The target was bacterial thioredoxin, a small protein that reduces disulfide bonds in other proteins. The binder was an antibody Fv.

Target sequence: MAVEYTDANFKEKVLDSEKLTMVDFWAEWCGPCRAIGPVVEELSKEYNGSVNIGKVNVDQNPQLSINYGITSIPAIIFVKGGKVVDKLVGAQPKSNFVKKIEALK

Starting Fv: VH: QVQLVQSGAEVKKPGASVKVSCKASGYTFDSLAMHWVRQAPGQGLEWMGRIDLQSGSPKYAPRLQDRVTMTRDTSTSTVYMELSSLRSEDTAVYYCARDDDASPDYWGQGTTVTVSS VL: DVVMTQSPLSLPVTLGQPASISCKSSQSLRTGIGKSLLNWFQQRPGQSPRRLIYWASKRASGVPDRFSGSGSGTDFTLKISRVEAEDVGVYYCMQESPDPPTFGQGTRLEIK

Computed backbone of the complex, before any changes:
């Protein structure tokens, strides 16, 4: 199950982690975000224990959107070692997420 | 060309149900949403709900959620809105409207539903 | 529910003159990415609504540049720089977040 990242927990759960983290920025009003949601859930189950996979609701966590320059959603960032190491924008097939994860983990 | 063609006018008695169809053409019927909006005679617009066309998951206006059902048939590129337990205040023109990922962009021609005893 | 209040409700305008329609929301419409999900629609007599503006200020394809939208948060404006005869109709604002989406009560634009 994909982790819910927030303004309050992002440092502890993402930045301080040694694992690769995939972060899905979304909102309820975002149609393409709903297409990605099931894919993110599948990946969170498949990579459980090896890659952190979670999501940020931008309406509830605007500081994270500001901090990472998220002005268009869906946006996926990949974080490792406290740094953004890659980004995907827009709806993507599952295979593209898998390719990124395998290259970065 | 994008086209949303709705089913014809309906006359119903109080307590009945009505099912309005909206057939889409001219674009890929896939990951977008379809809204339903109604307009009573001489009145403004009221949002009834939307249905996600990929998943089939609907979201309804709280005032109507007990009486409205939205479904889609991907094989025919058609969306349906069914309103049950009709009352005279349900007399309205019912519109479907495509969401282009930004907002409702293209609207059907409207379907008049008249509820009278 | 978010209440959308339009003013004026009736707007008689001389051909060629500007028109301005206000839409105010009962709470902020600013999303977490800084956009306000505020739309403007035009409904000509006897026709379906037509999209004019989305995200408060983005003009929809095929809409003349005499139409413009502005505002953020709670206060939004639709402007028509030079009213033409075909602009007669009712104009609605609509917000799309938070749920449920709601419309303003409409502004009837007429040529006097």
């Amino acid at each position: 199950m994909a982790v819910e990242y927030t303004d309050a927990n992002f440092k502890e759960k993402v930045l301080d982690s040694e694992k690769l983290t995939m972060v899905d920025f979304w909102a309820e009003w975002c149609g393409p975000c709903r297409a990605i949601g099931p894919v993110v859930e599948e990946l969170s189950k498949e990579y459980n224990g090896s890659v952190n996979i979670g999501k940020v609701n931008v309406d509830q966590n605007p500081q994270l959107s500001i901090n990472y320059g998220i002005t268009s959603i869906p946006a996926i960032i990949f974080v490792k070692g406290g740094k953004v190491v890659d980004k995907l924008v827009g709806a993507q097939p599952k295979s593209n997420f898998v390719k990124k994860i395998e290259a970065l983990k | 060309q994008v086209q949303l063609v709705q089913s014809g006018a309906e006359v119903k008695k109080p307590g009945a149900s009505v099912k309005v169809s909206c057939k889409a053409s001219g674009y890929t019927f896939d990951s977008l949403a379809m809204h339903w909006v109604r307009q009573a005679p001489g009145q403004g617009l009221e949002w009834m709900g939307r249905i996600d066309l990929q998943s089939g998951s609907p979201k309804y206006a709280p005032r109507l959620q007990d009486r409205v059902t939205m479904t889609r048939d991907t094989s025919t590129s058609t969306v349906y809105m069914e309103l049950s337990s009709l009352r005279s205040e349900d007399t309205a023109v019912y519109y479907c409207a495509r969401d282009d990922d930004a907002s409702p962009d293209y609207w059907g021609q409207g379907t008049t539903v008249t509820v009278s005893s | 529910d978010v209440v959308m209040t339009q003013s004026p409700l009736s707007l008689p305008v001389t051909l060629g003159q500007p028109a301005s329609i206000s839409c105010k929301s009962s709470q902020s419409l600013r999303t977490g990415i800084g956009k306000s999900l505020l739309n403007w629609f035009q409904q000509r007599p006897g026709q379906s609504p037509r999209r004019l503006i989305y995200w408060a200020s983005k003009r929809a394809s095929g809409v003349p540049d005499r139409f413009s939208g502005s505002g953020s948060g709670t206060d939004f404006t639709l402007k028509i720089s030079r009213v033409e005869a075909e602009d007669v109709g009712v104009y609605y604002c609509m917000q799309e977040s938070p749920d449920p989406p709601t419309f303003g009560q409409g502004t009837r634009l007429e040529i006097k």

The site centred on the stretch from E28 to A35, where a loop carrying W29 ran into a helix carrying P32 and R34. Around it lay V58, D59, P62, S65, the loop from I70 to I73, and A91 and Q92. We will leave target residues unprefixed and mark the antibody's heavy and light chains with H: and L:, numbering each sequentially.

At the start, L:T31, L:I33, L:L37 and L:S97 gathered around W29, L:G32 made a backbone hydrogen bond to D59, and H:D52 formed a salt bridge with R34. Each trial altered the parent sequence, meaning the best design up to that point, and was compared with it. All structures and binding outcomes here were predictions, untested by experiment.

## Trial 1: L:S97K

We begin in CDR-L3, where L:S97K put a lysine in place of a serine that rested against W29. The modelled interface improved, and the variant became the parent sequence. The lysine only grazed W29 and D59. Its positive charge may have suited the acidic D59, although no salt bridge appeared.

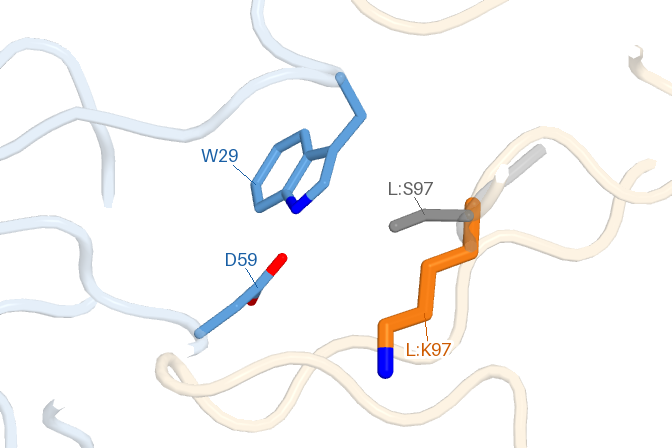
L:S97K beside W29 and D59, with the old side chain gray, the new one orange and target residues blue. Here and below, any dashes link polar atoms that lie close in one sampled model; a bond that most other predictions lack is treated as absent in the text.

## Trial 2: H:R50W/L:G32A

H:R50W/L:G32A replaced an arginine near the similarly charged R34 and added a methyl group to the glycine bonded to D59. Computed binding went down sharply. The antibody could no longer be placed reliably on the target, and the two effects could not be separated.

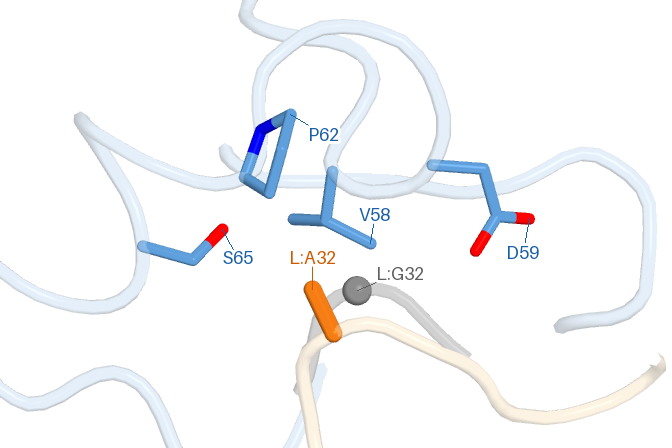
L:G32A with V58, D59, P62 and S65.

## Trial 3: L:I33S

Now consider L:I33, a CDR-L1 residue that touched W29, V58, I70, T71 and I73. With L:I33S, predicted affinity decreased greatly, and no dependable binding arrangement emerged. A small, polar serine probably could not fill this largely hydrophobic patch.

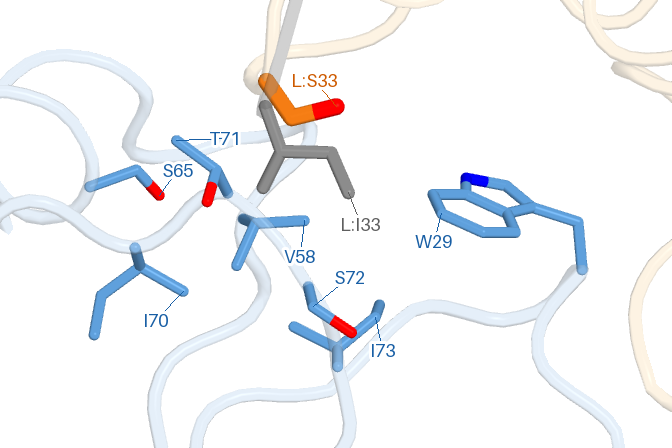
L:I33S overlaid on the parent's pose, among W29, V58 and I70 to I73.

## Trial 4: L:T31S/L:I33V

L:T31S/L:I33V trimmed one carbon each from a threonine lying against W29 and from the isoleucine in that patch. The modelled interaction got far weaker, leaving the pose uncertain. Lost nonpolar packing was a plausible cause, though either substitution could have been responsible.

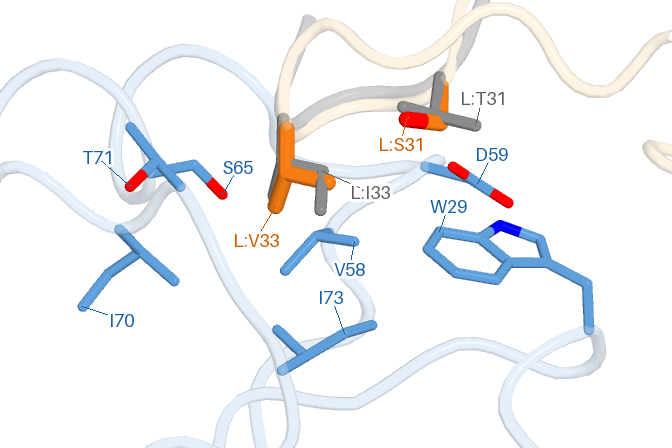
L:T31S/L:I33V with W29, V58, D59, I70 and I73.

## Trial 5: L:L37F

Another neighbour of W29 changed in L:L37F, which exchanged leucine for an aromatic residue. The modelled interface deteriorated severely, and its contacts could not be assigned with confidence. Both side chains are hydrophobic, so the rigid ring may simply have fitted poorly beside the tryptophan.

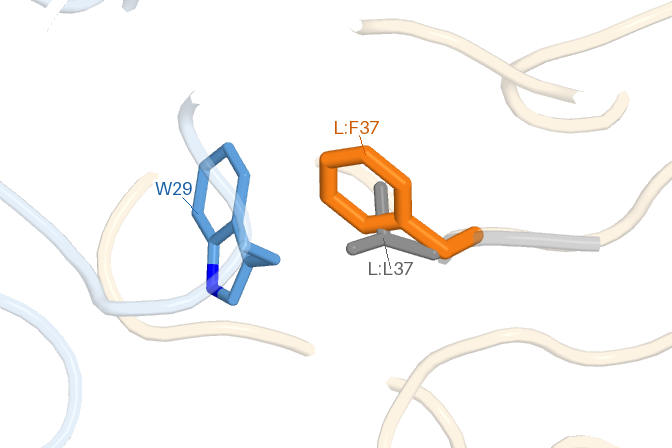
L:L37F next to W29.

## Trial 6: L:G32V

L:G32V, made alone, gave a branched side chain to the position whose backbone bonded to D59. Computed binding fell steeply, with no trustworthy pose. Glycine takes little room and allows backbone angles that other residues resist, and the loop may have relied on either property.

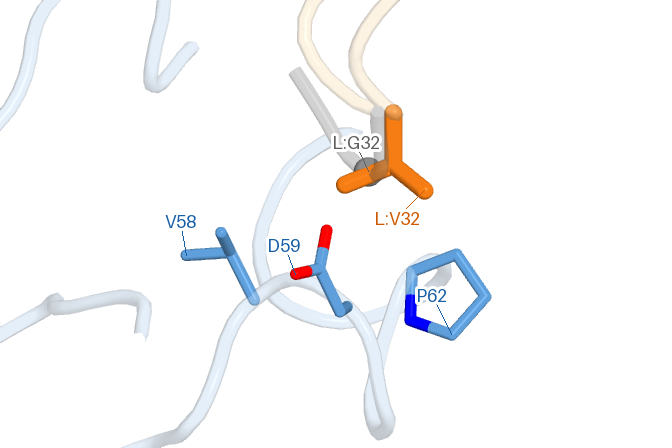
L:G32V near V58, D59 and P62.

## Trial 7: L:I33Y

L:I33Y placed a tyrosine where isoleucine had met W29, V58 and the I70 loop. The result was a large decrease in predicted affinity. No reliable complex emerged, perhaps because the patch could not accommodate a long ring tipped with a hydroxyl.

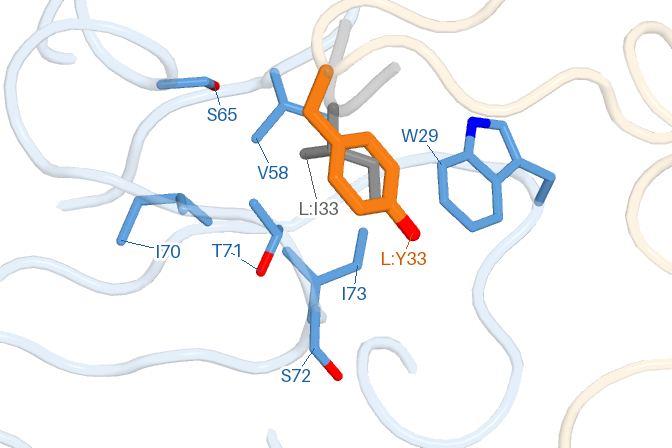
L:I33Y overlaid on the parent's pose, with W29, V58, S65 and I70 to I73.

## Trial 8: H:R50D/H:D101I

Over on the heavy chain, H:R50D/H:D101I reversed the charge near R34 and put isoleucine in place of a CDR-H3 aspartate that leaned on P32. The modelled interaction became much weaker, and the binding geometry was unresolved. On paper, an acid suits arginine and a nonpolar group suits proline. One of the original residues may therefore have had another role, such as supporting the antibody's own loops.

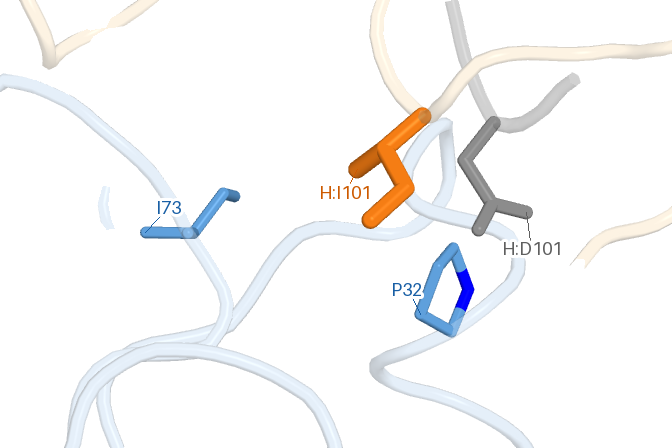
H:D101I with P32 and I73.

## Trial 9: H:S31F

H:S31F enlarged a CDR-H1 serine that had made no consistent contact with the target. Predicted affinity increased, and this substitution joined L:S97K in the parent sequence. The phenylalanine settled against A35 and A91, and the salt bridge from H:D52 to R34, seen in the starting design, was regained. Alanines leave a low, nonpolar surface, and covering it with a ring probably extended the interface usefully.

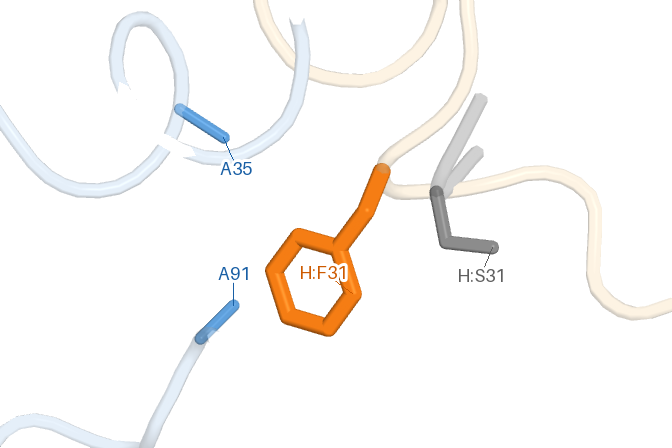
H:S31F beside A35 and A91.

## Trial 10: L:I33L

L:I33L kept the size of the residue touching W29, V58 and the I70 loop, but moved its branch point. Computed binding dropped a long way, and the pose became unreliable. Since leucine and isoleucine are isomers, this suggested that shape mattered here beyond hydrophobicity alone.

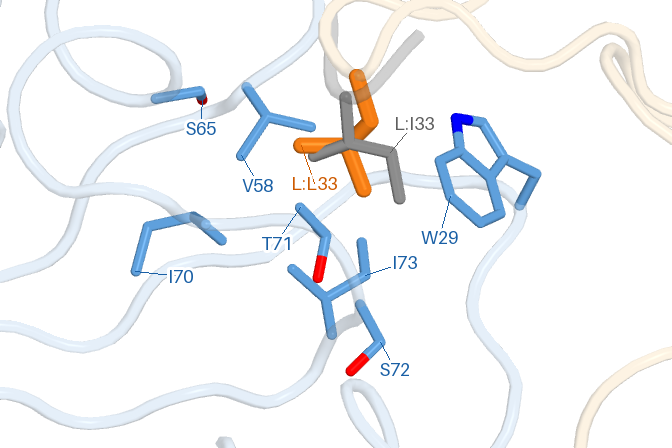
L:I33L among W29, V58 and I70 to I73.

## Trial 11: H:F31Y/H:D101Y

H:F31Y/H:D101Y introduced two tyrosines, one for the phenylalanine on A35 and A91 and one for the aspartate on P32. The modelled interface deteriorated. Yet both positions kept those contacts, and H:Y31 added a hydrogen bond to the backbone of Q92. The contacts did not explain the loss, and neither tyrosine was tested alone.

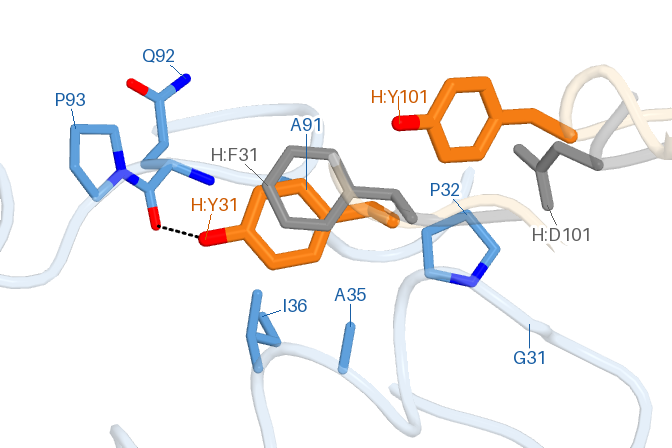
H:F31Y/H:D101Y with P32, A35, A91 and Q92.

## Trial 12: L:G32I/L:L37N

Back in CDR-L1, L:G32I/L:L37N added bulk at the glycine bonded to D59 and swapped the leucine on W29 for a polar amide. Predicted affinity decreased sharply, without a dependable structure to inspect. Crowding near D59 would agree with the earlier valine result, but poorer packing on W29 could also have contributed.

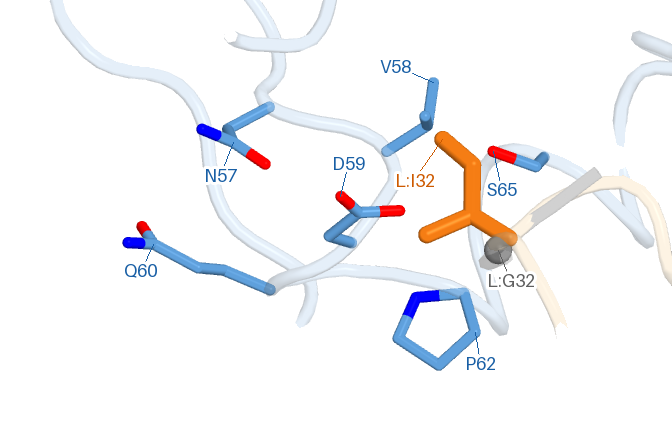
L:G32I overlaid on the parent's pose, near V58, D59, P62 and S65.

## Trial 13: L:I33S

L:I33S came up again, removing the isoleucine from its hydrophobic patch in a parent sequence that now carried H:F31. The modelled interaction got far weaker, and the antibody's placement was uncertain. The added heavy-chain contact apparently could not make up for the missing isoleucine.

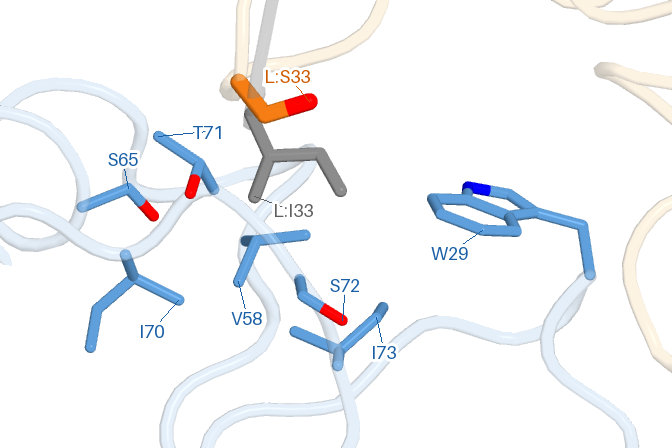
L:I33S superimposed on the parent's pose, with W29, V58 and I70 to I73.

## Trial 14: H:D101I/L:G32L

H:D101I/L:G32L put aliphatic side chains in place of the aspartate against P32 and the glycine at D59. The modelled interface deteriorated greatly and offered no reliable contacts. The cause could have been either substitution, though every variant that replaced this glycine had fared similarly.

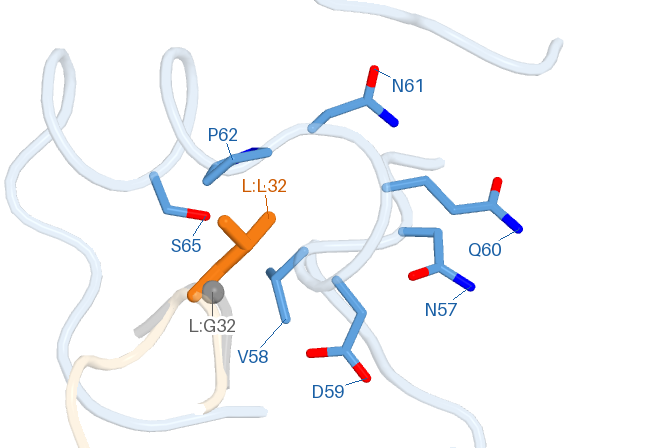
L:G32L overlaid on the parent's pose, beside N57 to P62 and S65.

## Trial 15: H:A102G/L:E96S

H:A102G/L:E96S shortened two residues: a CDR-H3 alanine with no lasting target contact, and a CDR-L3 glutamate that just brushed W29. Computed binding went up by a wide margin, and both substitutions entered the parent sequence.

The new residues made only glancing contact with W29, but the surroundings shifted. H:D101 moved its packing from P32 to W29, H:R50 came to rest against R34, and L:I33 lost its contact with I73. A more flexible CDR-H3, or less bulk and charge beside the tryptophan, may have let the antibody seat itself better. The credit belonged to the pair, since neither was tried separately.

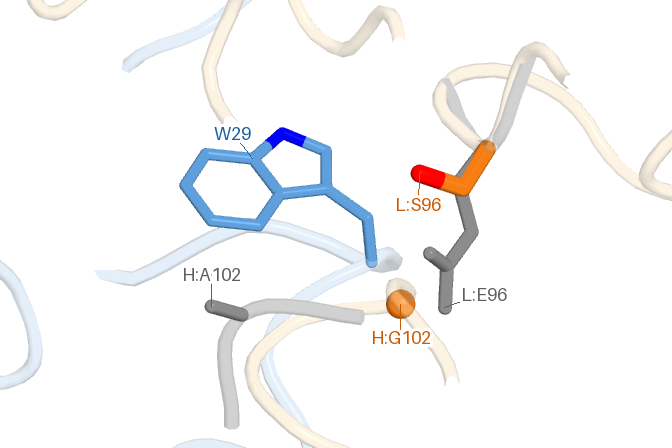
H:A102G/L:E96S around W29.

## Trial 16: L:I33F

L:I33F put phenylalanine in place of the isoleucine, which by now touched W29, V58, I70 and T71. The modelled interaction got weaker. The ring kept all those partners and also reached S65, S72 and I73, so lost contacts were not the explanation. As with the other replacements here, its shape probably suited the patch less well than isoleucine's.

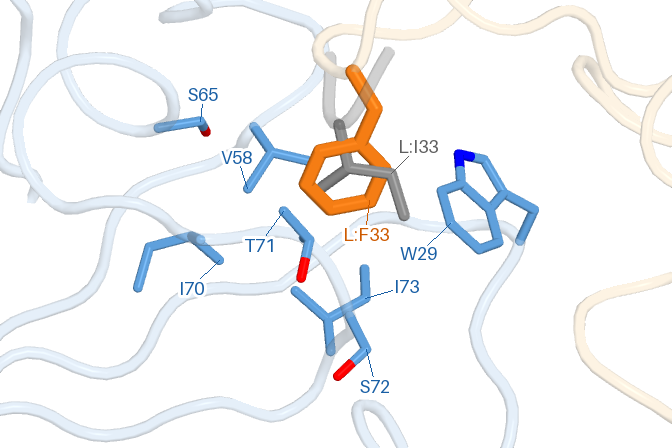
L:I33F with W29, V58, S65 and I70 to I73.

## The resulting design

The best design overall came from trial 15 and carried H:S31F/H:A102G/L:E96S/L:S97K. Its interface was confidently modelled, and its predicted binding was far stronger than at the start.

Final Fv: VH: QVQLVQSGAEVKKPGASVKVSCKASGYTFDFLAMHWVRQAPGQGLEWMGRIDLQSGSPKYAPRLQDRVTMTRDTSTSTVYMELSSLRSEDTAVYYCARDDDGSPDYWGQGTTVTVSS VL: DVVMTQSPLSLPVTLGQPASISCKSSQSLRTGIGKSLLNWFQQRPGQSPRRLIYWASKRASGVPDRFSGSGSGTDFTLKISRVEAEDVGVYYCMQSKPDPPTFGQGTRLEIK

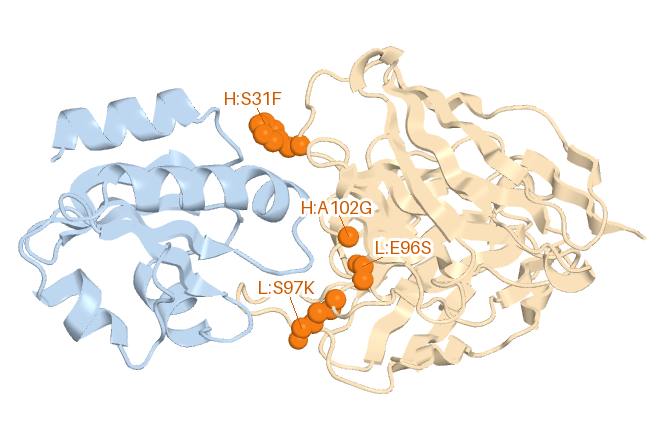
The whole final complex, with thioredoxin pale blue, the antibody pale orange and side chains that differ from the start as orange spheres.

So what did this target want from a binder? The predictions favored a closely fitted CDR-L1, with L:T31 and L:L37 against W29, a glycine at L:G32 bonding through its backbone to D59, and the branched, nonpolar L:I33 spanning W29, V58, I70 and T71. On the heavy chain, they favored the nonpolar ring of H:F31 over P32, A35 and A91, with the acidic H:D52 paired with R34. H:R50 lay against R34 and H:D101 against W29, although their replacements were only ever tested alongside other substitutions.

At the edge of W29, the predictions preferred the small H:G102 and L:S96 together, and lysine over serine at L:K97. They argued against giving L:G32 a side chain, putting phenylalanine at L:L37, or replacing L:I33, even with its isomer or with a ring that touched more of the target.